# Shaping a helical minibinder against an acyl-CoA thioesterase

The starting design is a 71-residue helical minibinder that rests against a largely hydrophobic patch of an acyl-CoA thioesterase from Gammaproteobacteria. All structures and outcomes described here are computed predictions, and none is an experimental measurement.

Target sequence: MNLFFRMLIIIFSARKQDAVALVDKRSDRFRVWLHDLGWRDHLPNYRVFSFMELGRFGIWHSSRLALSGRYSLRMIAAQDFIYLKPIRPFQAFTMTTEILSWDEKYFYYQHQFFCGDKLVAIGLVKEINLKSGKAITPSSLLMADSELNGSVMHNTDDKSLHPVVEKWLAMQQAIKENS

Starting binder sequence: GLMQFAERLGDILLEKLDPDDLEELIKKMEKEDSMKEILEVILEVMEQKSELFTEEDFELVRNRYEFVASQ

The predicted pose of the binder on its target:
Amino acid sequence: MNLFFRMLIIIFSARKQDAVALVDKRSDRFRVWLHDLGWRDHLPNYRVFSFMELGRFGIWHSSRLALSGRYSLRMIAAQDFIYLKPIRPFQAFTMTTEILSWDEKYFYYQHQFFCGDKLVAIGLVKEINLKSGKAITPSSLLMADSELNGSVMHNTDDKSLHPVVEKWLAMQQAIKENS
Amino acid sequence: GLMQFAERLGDILLEKLDPDDLEELIKKMEKEDSMKEILEVILEVMEQKSELFTEEDFELVRNRYEFVASQ
Repeated sequence: MNLFFRMLIIIFSARKQDAVALVDKRSDRFRVWLHDLGWRDHLPNYRVFSFMELGRFGIWHSSRLALSGRYSLRMIAAQDFIYLKPIRPFQAFTMTTEILSWDEKYFYYQHQFFCGDKLVAIGLVKEINLKSGKAITPSSLLMADSELNGSVMHNTDDKSLHPVVEKWLAMQQAIKENS
Repeated sequence: GLMQFAERLGDILLEKLDPDDLEELIKKMEKEDSMKEILEVILEVMEQKSELFTEEDFELVRNRYEFVASQ
């Protein structure tokens, strides 16, 4: 898989297809090759962060916000990856990407990796959106996206955080306190 | 970085190539394994259709190609 080629295909496809809502789950299929894994004597899945990044790139660049020229810079504040089963070389996998939750500052994404029907890994990503050096709240972006899609998004601030995100944030706080 | 370059170049190619030329470019790029080779294919197509592209367009791609080729 070549990441640059995949980014170009996402951009070309977004202009030819109906835009997708930010909250929709995205699915991407990949085949793992030796050159995609990088170093043979390193952990075999360190390249997975690039696949995860491609999934989030696809969500945002397939959205009506991107098609209207309303891009924002995205910066990772935290990410985590949980191996459930090994991903073998030369094996196809499907990765899903979705906004799992959000708060007043961050979007929280989940990436799920499947070989066939079997869940083999999970990624979590915490991102902030910036424009001109200033943070953009997730609720404002979701309301704008919904409005451009002809949907009505009534009160995005009332949603409680997904339980996985709550526990992940508690873990992050514990790590900071013991550092 | 890479994402910003892909965004800029993708928009240029979409704007300036007609659908048939874009489809042919995609087929050529799909056969290549590296960013260096992909950029070589893109530059070849841009040269063949040079009346469609500005010098700024060429500089963008050539500068990235030189950086990638030096790795």

Most of the patch lies on the target's N-terminal helix. From the binder's first helix, Leu2, Phe5 and Ala6 meet target Phe4, while Leu13 and Leu14 reach target Phe12. Binder Met3 and Glu7 extend to another target helix, which carries Glu53, Phe57 and His61. The binder's second helix lies against target Phe5, Leu8, Ile9 and Phe12, and its third helix touches target Asn2 and Phe4.

Each variant carries replacements in the binder and is compared with the parent, the best design up to that point.

## Variant 1: alanine 6 to methionine, leucine 22 to glutamate

Changing alanine 6 to methionine and leucine 22 to glutamate is predicted to impair binding severely. In the parent, Ala6 sits against target Phe4 and Met7, and Leu22, in the second helix, against target Phe12. The variant has no reliable placement on the target, so its contacts are unknown. Methionine may be too long for the space alanine fills, and glutamate brings a charge to an aromatic contact. Either could be responsible.

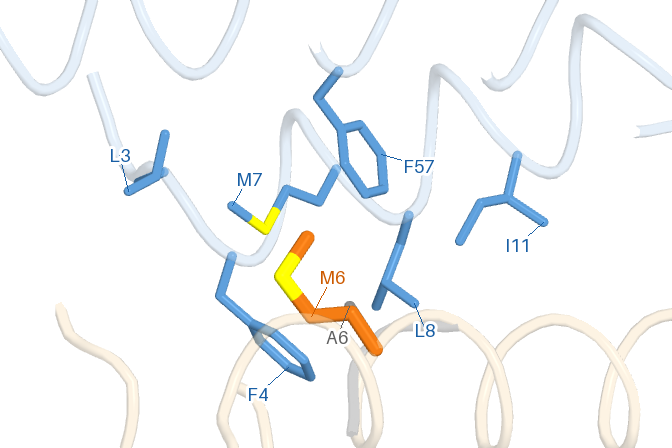
Alanine 6 to methionine, overlaid on the parent's pose near target Phe4, Met7 and Leu8, with the old side chain gray, the new one orange and target residues blue. The close-ups each come from a single predicted structure, whose polar contacts are dashed; the text goes by what most predictions agree on, which may be fewer bonds.

## Variant 2: aspartate 11 to phenylalanine, isoleucine 38 to threonine

Replacing aspartate 11 with phenylalanine and isoleucine 38 with threonine is predicted to improve binding. Asp11, in the first helix, only grazes target Ile11 and Arg15, whereas Phe11 packs against target Ile11, His61 and Tyr71. Its ring offers these nonpolar and aromatic neighbors a broad surface that a short carboxylate cannot.

In the third helix, Thr38 keeps isoleucine's contact with target Phe4 and turns simple packing against target Asn2 into a hydrogen bond. The backbone of binder Ser34 also gains a hydrogen bond to Asn2. Both replacements plausibly contribute, and both are carried forward in the new parent.

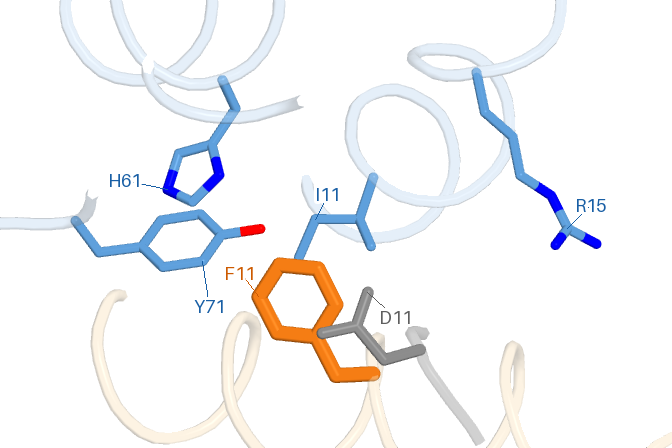
Aspartate 11 to phenylalanine, with target Ile11, Arg15, His61 and Tyr71.

## Variant 3: leucine 2 to glutamine, leucine 13 to arginine

A large loss of binding is predicted when leucine 2 becomes glutamine and leucine 13 becomes arginine. These leucines lie far apart on the first helix, Leu2 covering target Phe4 and Met7, and Leu13 covering target Phe12. No dependable pose emerges for the variant. Polar end groups are costly to bury without partners, which probably makes them poor substitutes at these oily contacts.

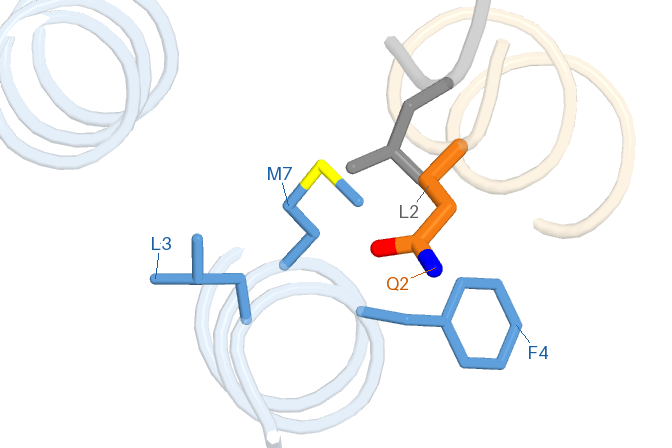
Leucine 2 to glutamine, beside target Leu3, Phe4 and Met7.

## Variant 4: phenylalanine 5 to tyrosine, alanine 6 to phenylalanine

Together, phenylalanine 5 to tyrosine and alanine 6 to phenylalanine are predicted to impair binding greatly. Both parent residues touch target Phe4, and Ala6 also touches target Met7. The variant's position is too uncertain to read contacts from. A ring at position 6 may crowd the target helix, although the added hydroxyl at position 5 could also be unwelcome.

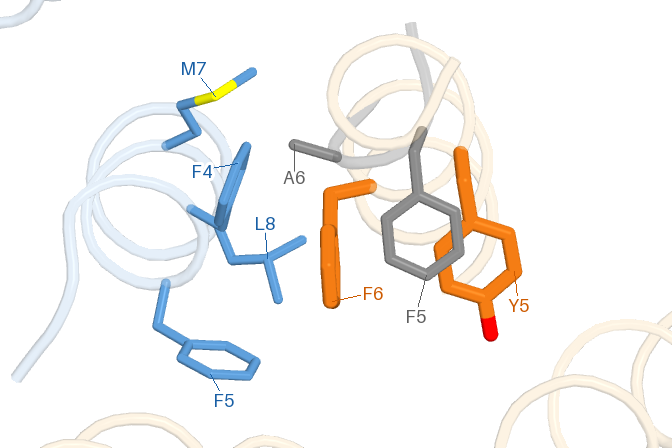
Phenylalanine 5 to tyrosine and alanine 6 to phenylalanine, with target Phe4, Phe5, Met7 and Leu8.

## Variant 5: leucine 9 to tyrosine, phenylalanine 11 to histidine

The variant with leucine 9 to tyrosine and phenylalanine 11 to histidine is predicted to impair binding. Leu9 only brushes target Phe4, and Tyr9 finds no lasting target contact. His11 still packs against target Ile11 and Tyr71 and adds a hydrogen bond to Tyr71, but it loses target His61. The new bond may not repay the exchange for a smaller, more polar ring, though Tyr9 may share the blame.

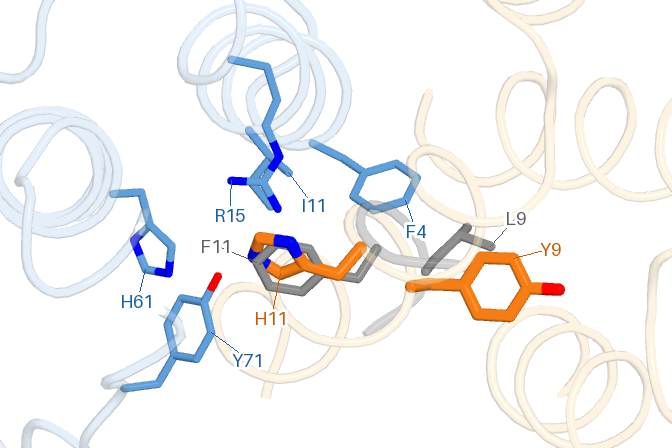
Leucine 9 to tyrosine and phenylalanine 11 to histidine, with target Phe4, Ile11, His61 and Tyr71.

## Variant 6: alanine 6 to phenylalanine, phenylalanine 11 to tryptophan

With alanine 6 changed to phenylalanine and phenylalanine 11 to tryptophan, predicted binding is heavily impaired. Both replacements add bulk, one against target Phe4 and Met7, the other among target Ile11, His61 and Tyr71. The variant cannot be placed with confidence. Because Phe6 also appears in variant 4, which fares similarly, this result says little about tryptophan itself.

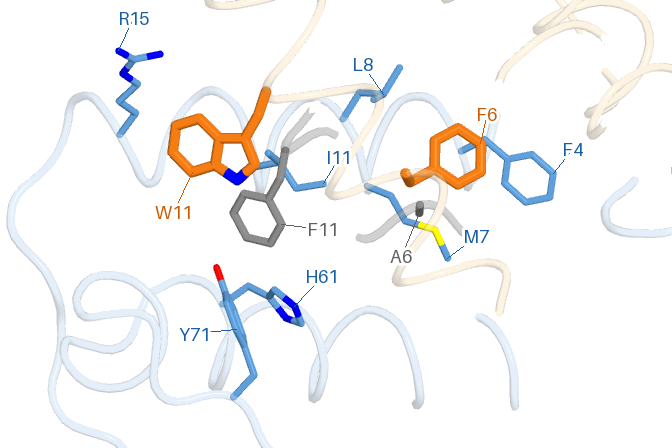
Alanine 6 to phenylalanine and phenylalanine 11 to tryptophan, with target Phe4, Met7, Ile11, His61 and Tyr71.

## Variant 7: alanine 6 to methionine, leucine 14 to methionine

Alanine 6 to methionine, paired with leucine 14 to methionine, is predicted to impair binding sharply. The parent's Leu14 lies against target Phe12 and Arg15, and the variant again lacks a trustworthy pose. Leucine to methionine is usually a mild exchange, so suspicion falls on position 6. Every enlargement of Ala6 accompanies a large predicted loss, suggesting little room beside target Phe4 and Met7, although none is tested alone.

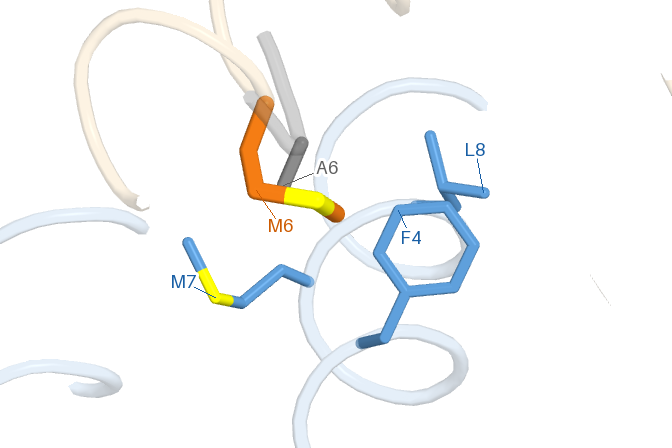
Alanine 6 to methionine, with target Phe4, Met7 and Leu8.

## Variant 8: phenylalanine 11 to methionine, glutamate 30 to valine

Changing phenylalanine 11 to methionine and glutamate 30 to valine is predicted to impair binding. Met11 loses target His61 and makes only glancing contact with target Ile11 and Tyr71. Val30, in the second helix, touches target Phe5 just as glutamate does. The visible loss is at position 11, where a flat ring seems to fill the site better than a flexible hydrophobic chain.

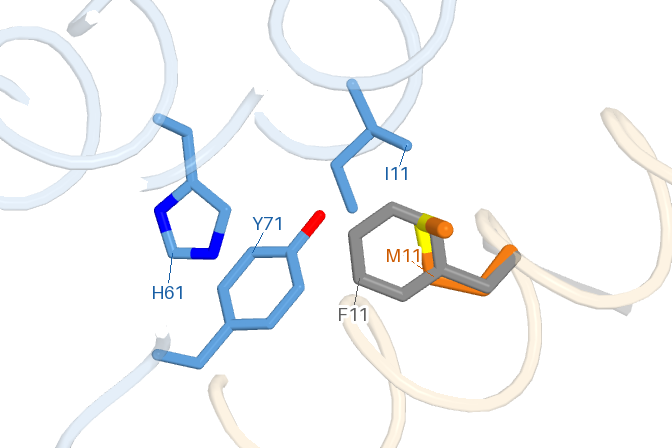
Phenylalanine 11 to methionine, with target Ile11, His61 and Tyr71.

## Variant 9: glutamate 7 to tyrosine, glycine 10 to methionine

Replacing glutamate 7 with tyrosine and glycine 10 with methionine is predicted to impair binding severely. In the parent, Glu7 hydrogen-bonds to target His61 and packs against it, as well as target Ile11 and Phe57. Gly10 faces target Leu8, Ile11 and Phe12 with little contact. The variant has no well-defined pose. Losing the carboxylate may matter, as may forcing a long side chain between closely spaced helices.

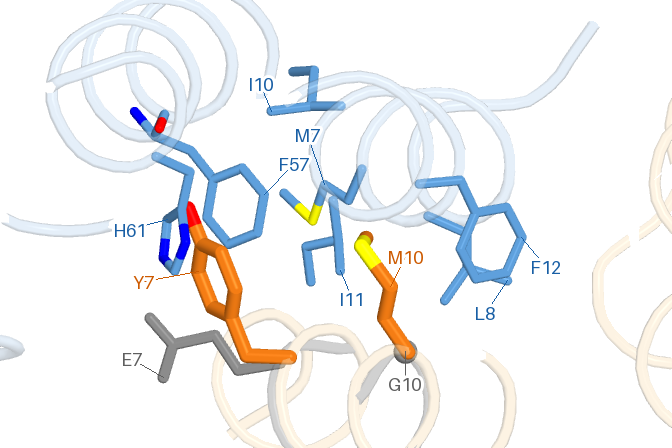
Glutamate 7 to tyrosine and glycine 10 to methionine, overlaid on the parent's pose near target Leu8, Ile11, Phe12, Phe57 and His61.

## Variant 10: leucine 2 to glutamate, methionine 3 to leucine

Predicted binding is impaired by leucine 2 to glutamate with methionine 3 to leucine. Glu2 loses target Met7 and scarcely reaches target Phe4. Leu3 keeps the contacts with target Glu53 and Phe57 and adds Met7, which this parent's Met3 no longer touches. Position 2 is therefore the likelier cause, and as in variant 3, a polar residue seems unable to stand in for its leucine.

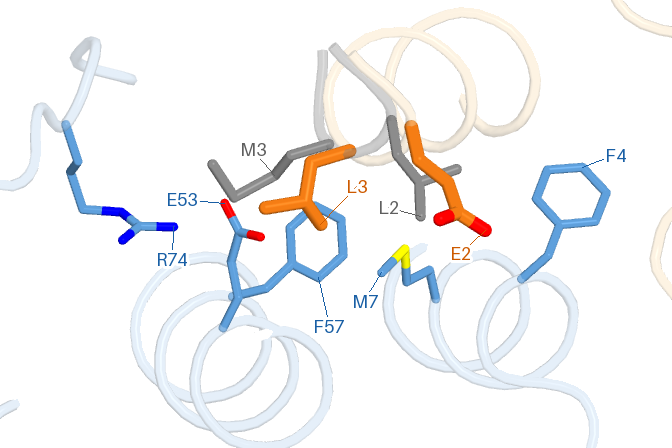
Leucine 2 to glutamate and methionine 3 to leucine, with target Phe4, Met7, Glu53 and Phe57.

## Variant 11: glutamate 32 to arginine, leucine 39 to aspartate

The combination of glutamate 32 to arginine and leucine 39 to aspartate is predicted to impair binding greatly. Position 32, in a loop, just skims target Asn2 with either side chain. In the third helix, Leu39 packs against target Phe4, but Asp39 hardly meets it. A short, charged residue probably leaves that ring poorly covered, and it may also destabilize the binder's helix.

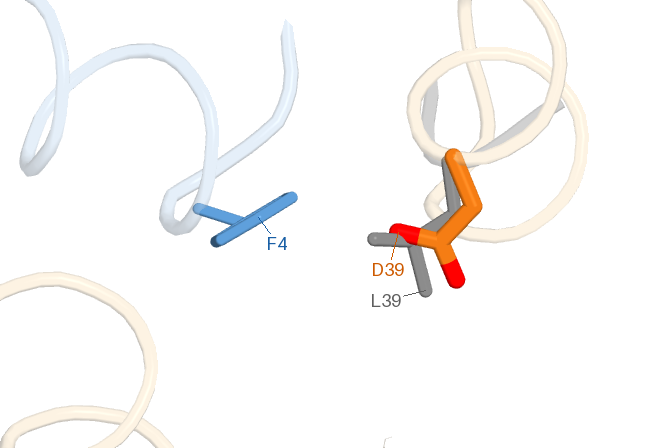
Leucine 39 to aspartate, beside target Phe4.

## Variant 12: isoleucine 26 to alanine, methionine 29 to tyrosine

When isoleucine 26 becomes alanine and methionine 29 becomes tyrosine, a severe impairment of binding is predicted. Both sit in the second helix, Ile26 against target Phe5, Ile9 and Phe12, and Met29 against target Phe5 and Leu8. No reliable complex is obtained. Alanine could leave a cavity, while a rigid tyrosine might not fit where methionine can bend.

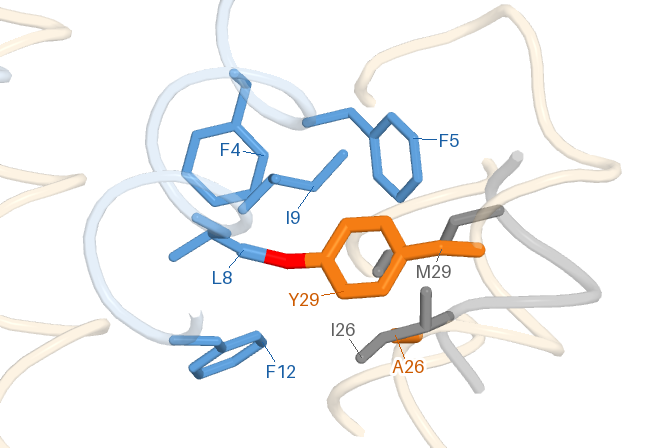
Isoleucine 26 to alanine and methionine 29 to tyrosine, with target Phe5, Leu8, Ile9 and Phe12.

## Variant 13: methionine 3 to proline, glutamine 4 to methionine

Methionine 3 to proline, together with glutamine 4 to methionine, is predicted to improve binding. Pro3 retains target Glu53 and Phe57 and regains target Met7, while Met4, like glutamine, only brushes target Leu73. Proline disrupts the middle of a helix but suits its first turn, where it may steady the backbone. Leu3 reaches the same target residues in variant 10, so contacts alone may not explain the gain. Both replacements pass into the new parent, their separate effects unknown.

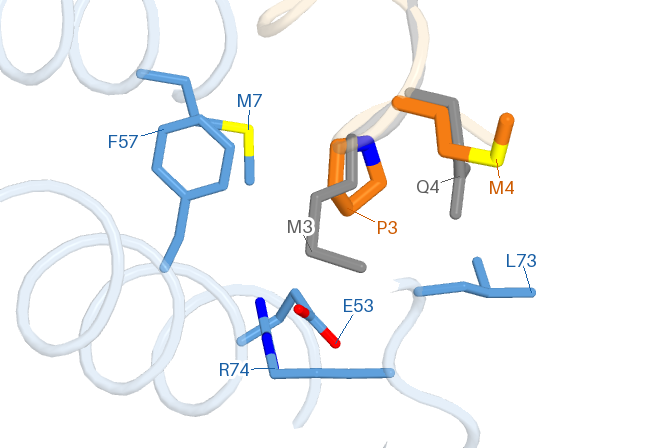
Methionine 3 to proline and glutamine 4 to methionine, with target Met7, Glu53, Phe57 and Leu73.

## Variant 14: glycine 10 to alanine, methionine 35 to glutamine

Changing glycine 10 to alanine and methionine 35 to glutamine is predicted to leave binding essentially unchanged. Ala10 packs against target Ile11, and Gln35, in the third helix, preserves methionine's contact with target Phe4. Binder Glu7 and Leu9 also gain packing against target Ile11 and Phe4, respectively. A methyl group appears to fit at position 10, but the added contacts bring no net benefit, and neither replacement is kept.

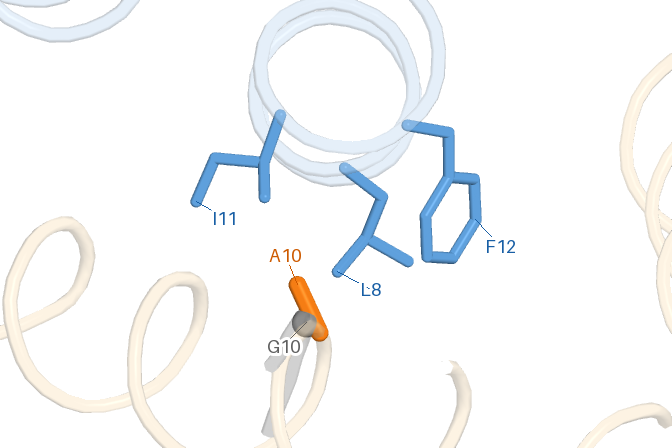
Glycine 10 to alanine, with target Leu8, Ile11 and Phe12.

## Variant 15: proline 3 to glutamine, glutamate 30 to alanine

Proline 3 to glutamine with glutamate 30 to alanine is predicted to impair binding. Gln3 keeps target Phe57 and forms a hydrogen bond to target Arg74, but gives up target Met7 and Glu53. Ala30 still touches target Phe5. An exposed hydrogen bond may be worth less than proline's compact packing. However, both variants that remove Glu30 rank below their parents, so a role for that residue cannot be excluded.

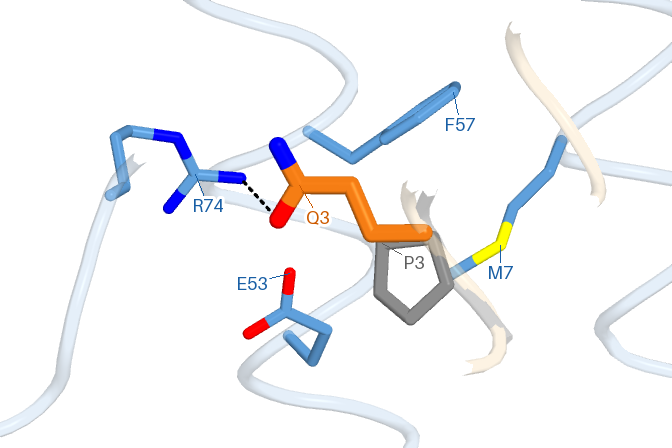
Proline 3 to glutamine, with target Met7, Glu53, Phe57 and Arg74.

## The final design

The best design overall is variant 13, which carries Pro3, Met4, Phe11 and Thr38. It is predicted to bind far better than the starting design, and its interface is modelled with confidence.

Final binder sequence: GLPMFAERLGFILLEKLDPDDLEELIKKMEKEDSMKETLEVILEVMEQKSELFTEEDFELVRNRYEFVASQ

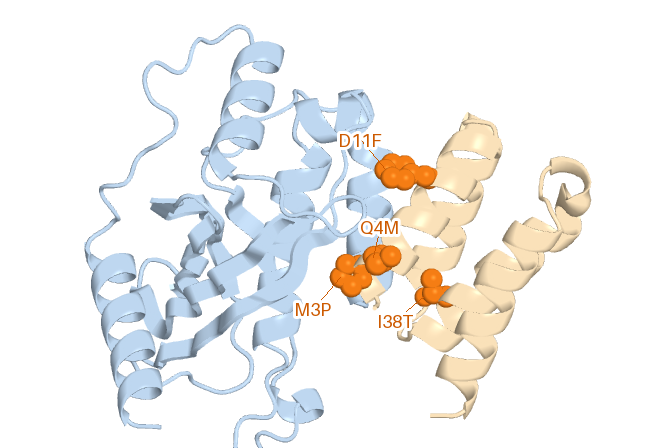
The final complex, with the target pale blue, the binder pale orange and side chains that differ from the start as orange spheres.

## What the target wants from a binder

The predictions favor close hydrophobic packing around the target's N-terminal helix. Binder Leu2, Phe5, Ala6, Met35, Leu39 and Ile42 surround target Phe4. Binder Leu13, Leu14, Leu22 and Ile26 cover target Phe12, while Ile26 and Met29 meet target Phe5.

At the edges, the favored designs have proline at binder position 3, against target Met7, Glu53 and Phe57, and phenylalanine at position 11, against target Ile11 and Tyr71. They also keep hydrogen bonds from binder Glu7 to target His61, and from binder Thr38 and the Ser34 backbone to target Asn2.

Since every replacement is tested in a pair, the cautions are inferences. The predictions favor keeping binder positions 6 and 10 small and preserving the size and shape of Ile26 and Met29. They argue against polar or charged residues at positions 2, 13, 22 and 39, although position 35 appears to tolerate glutamine, and against giving up close packing to gain a hydrogen bond.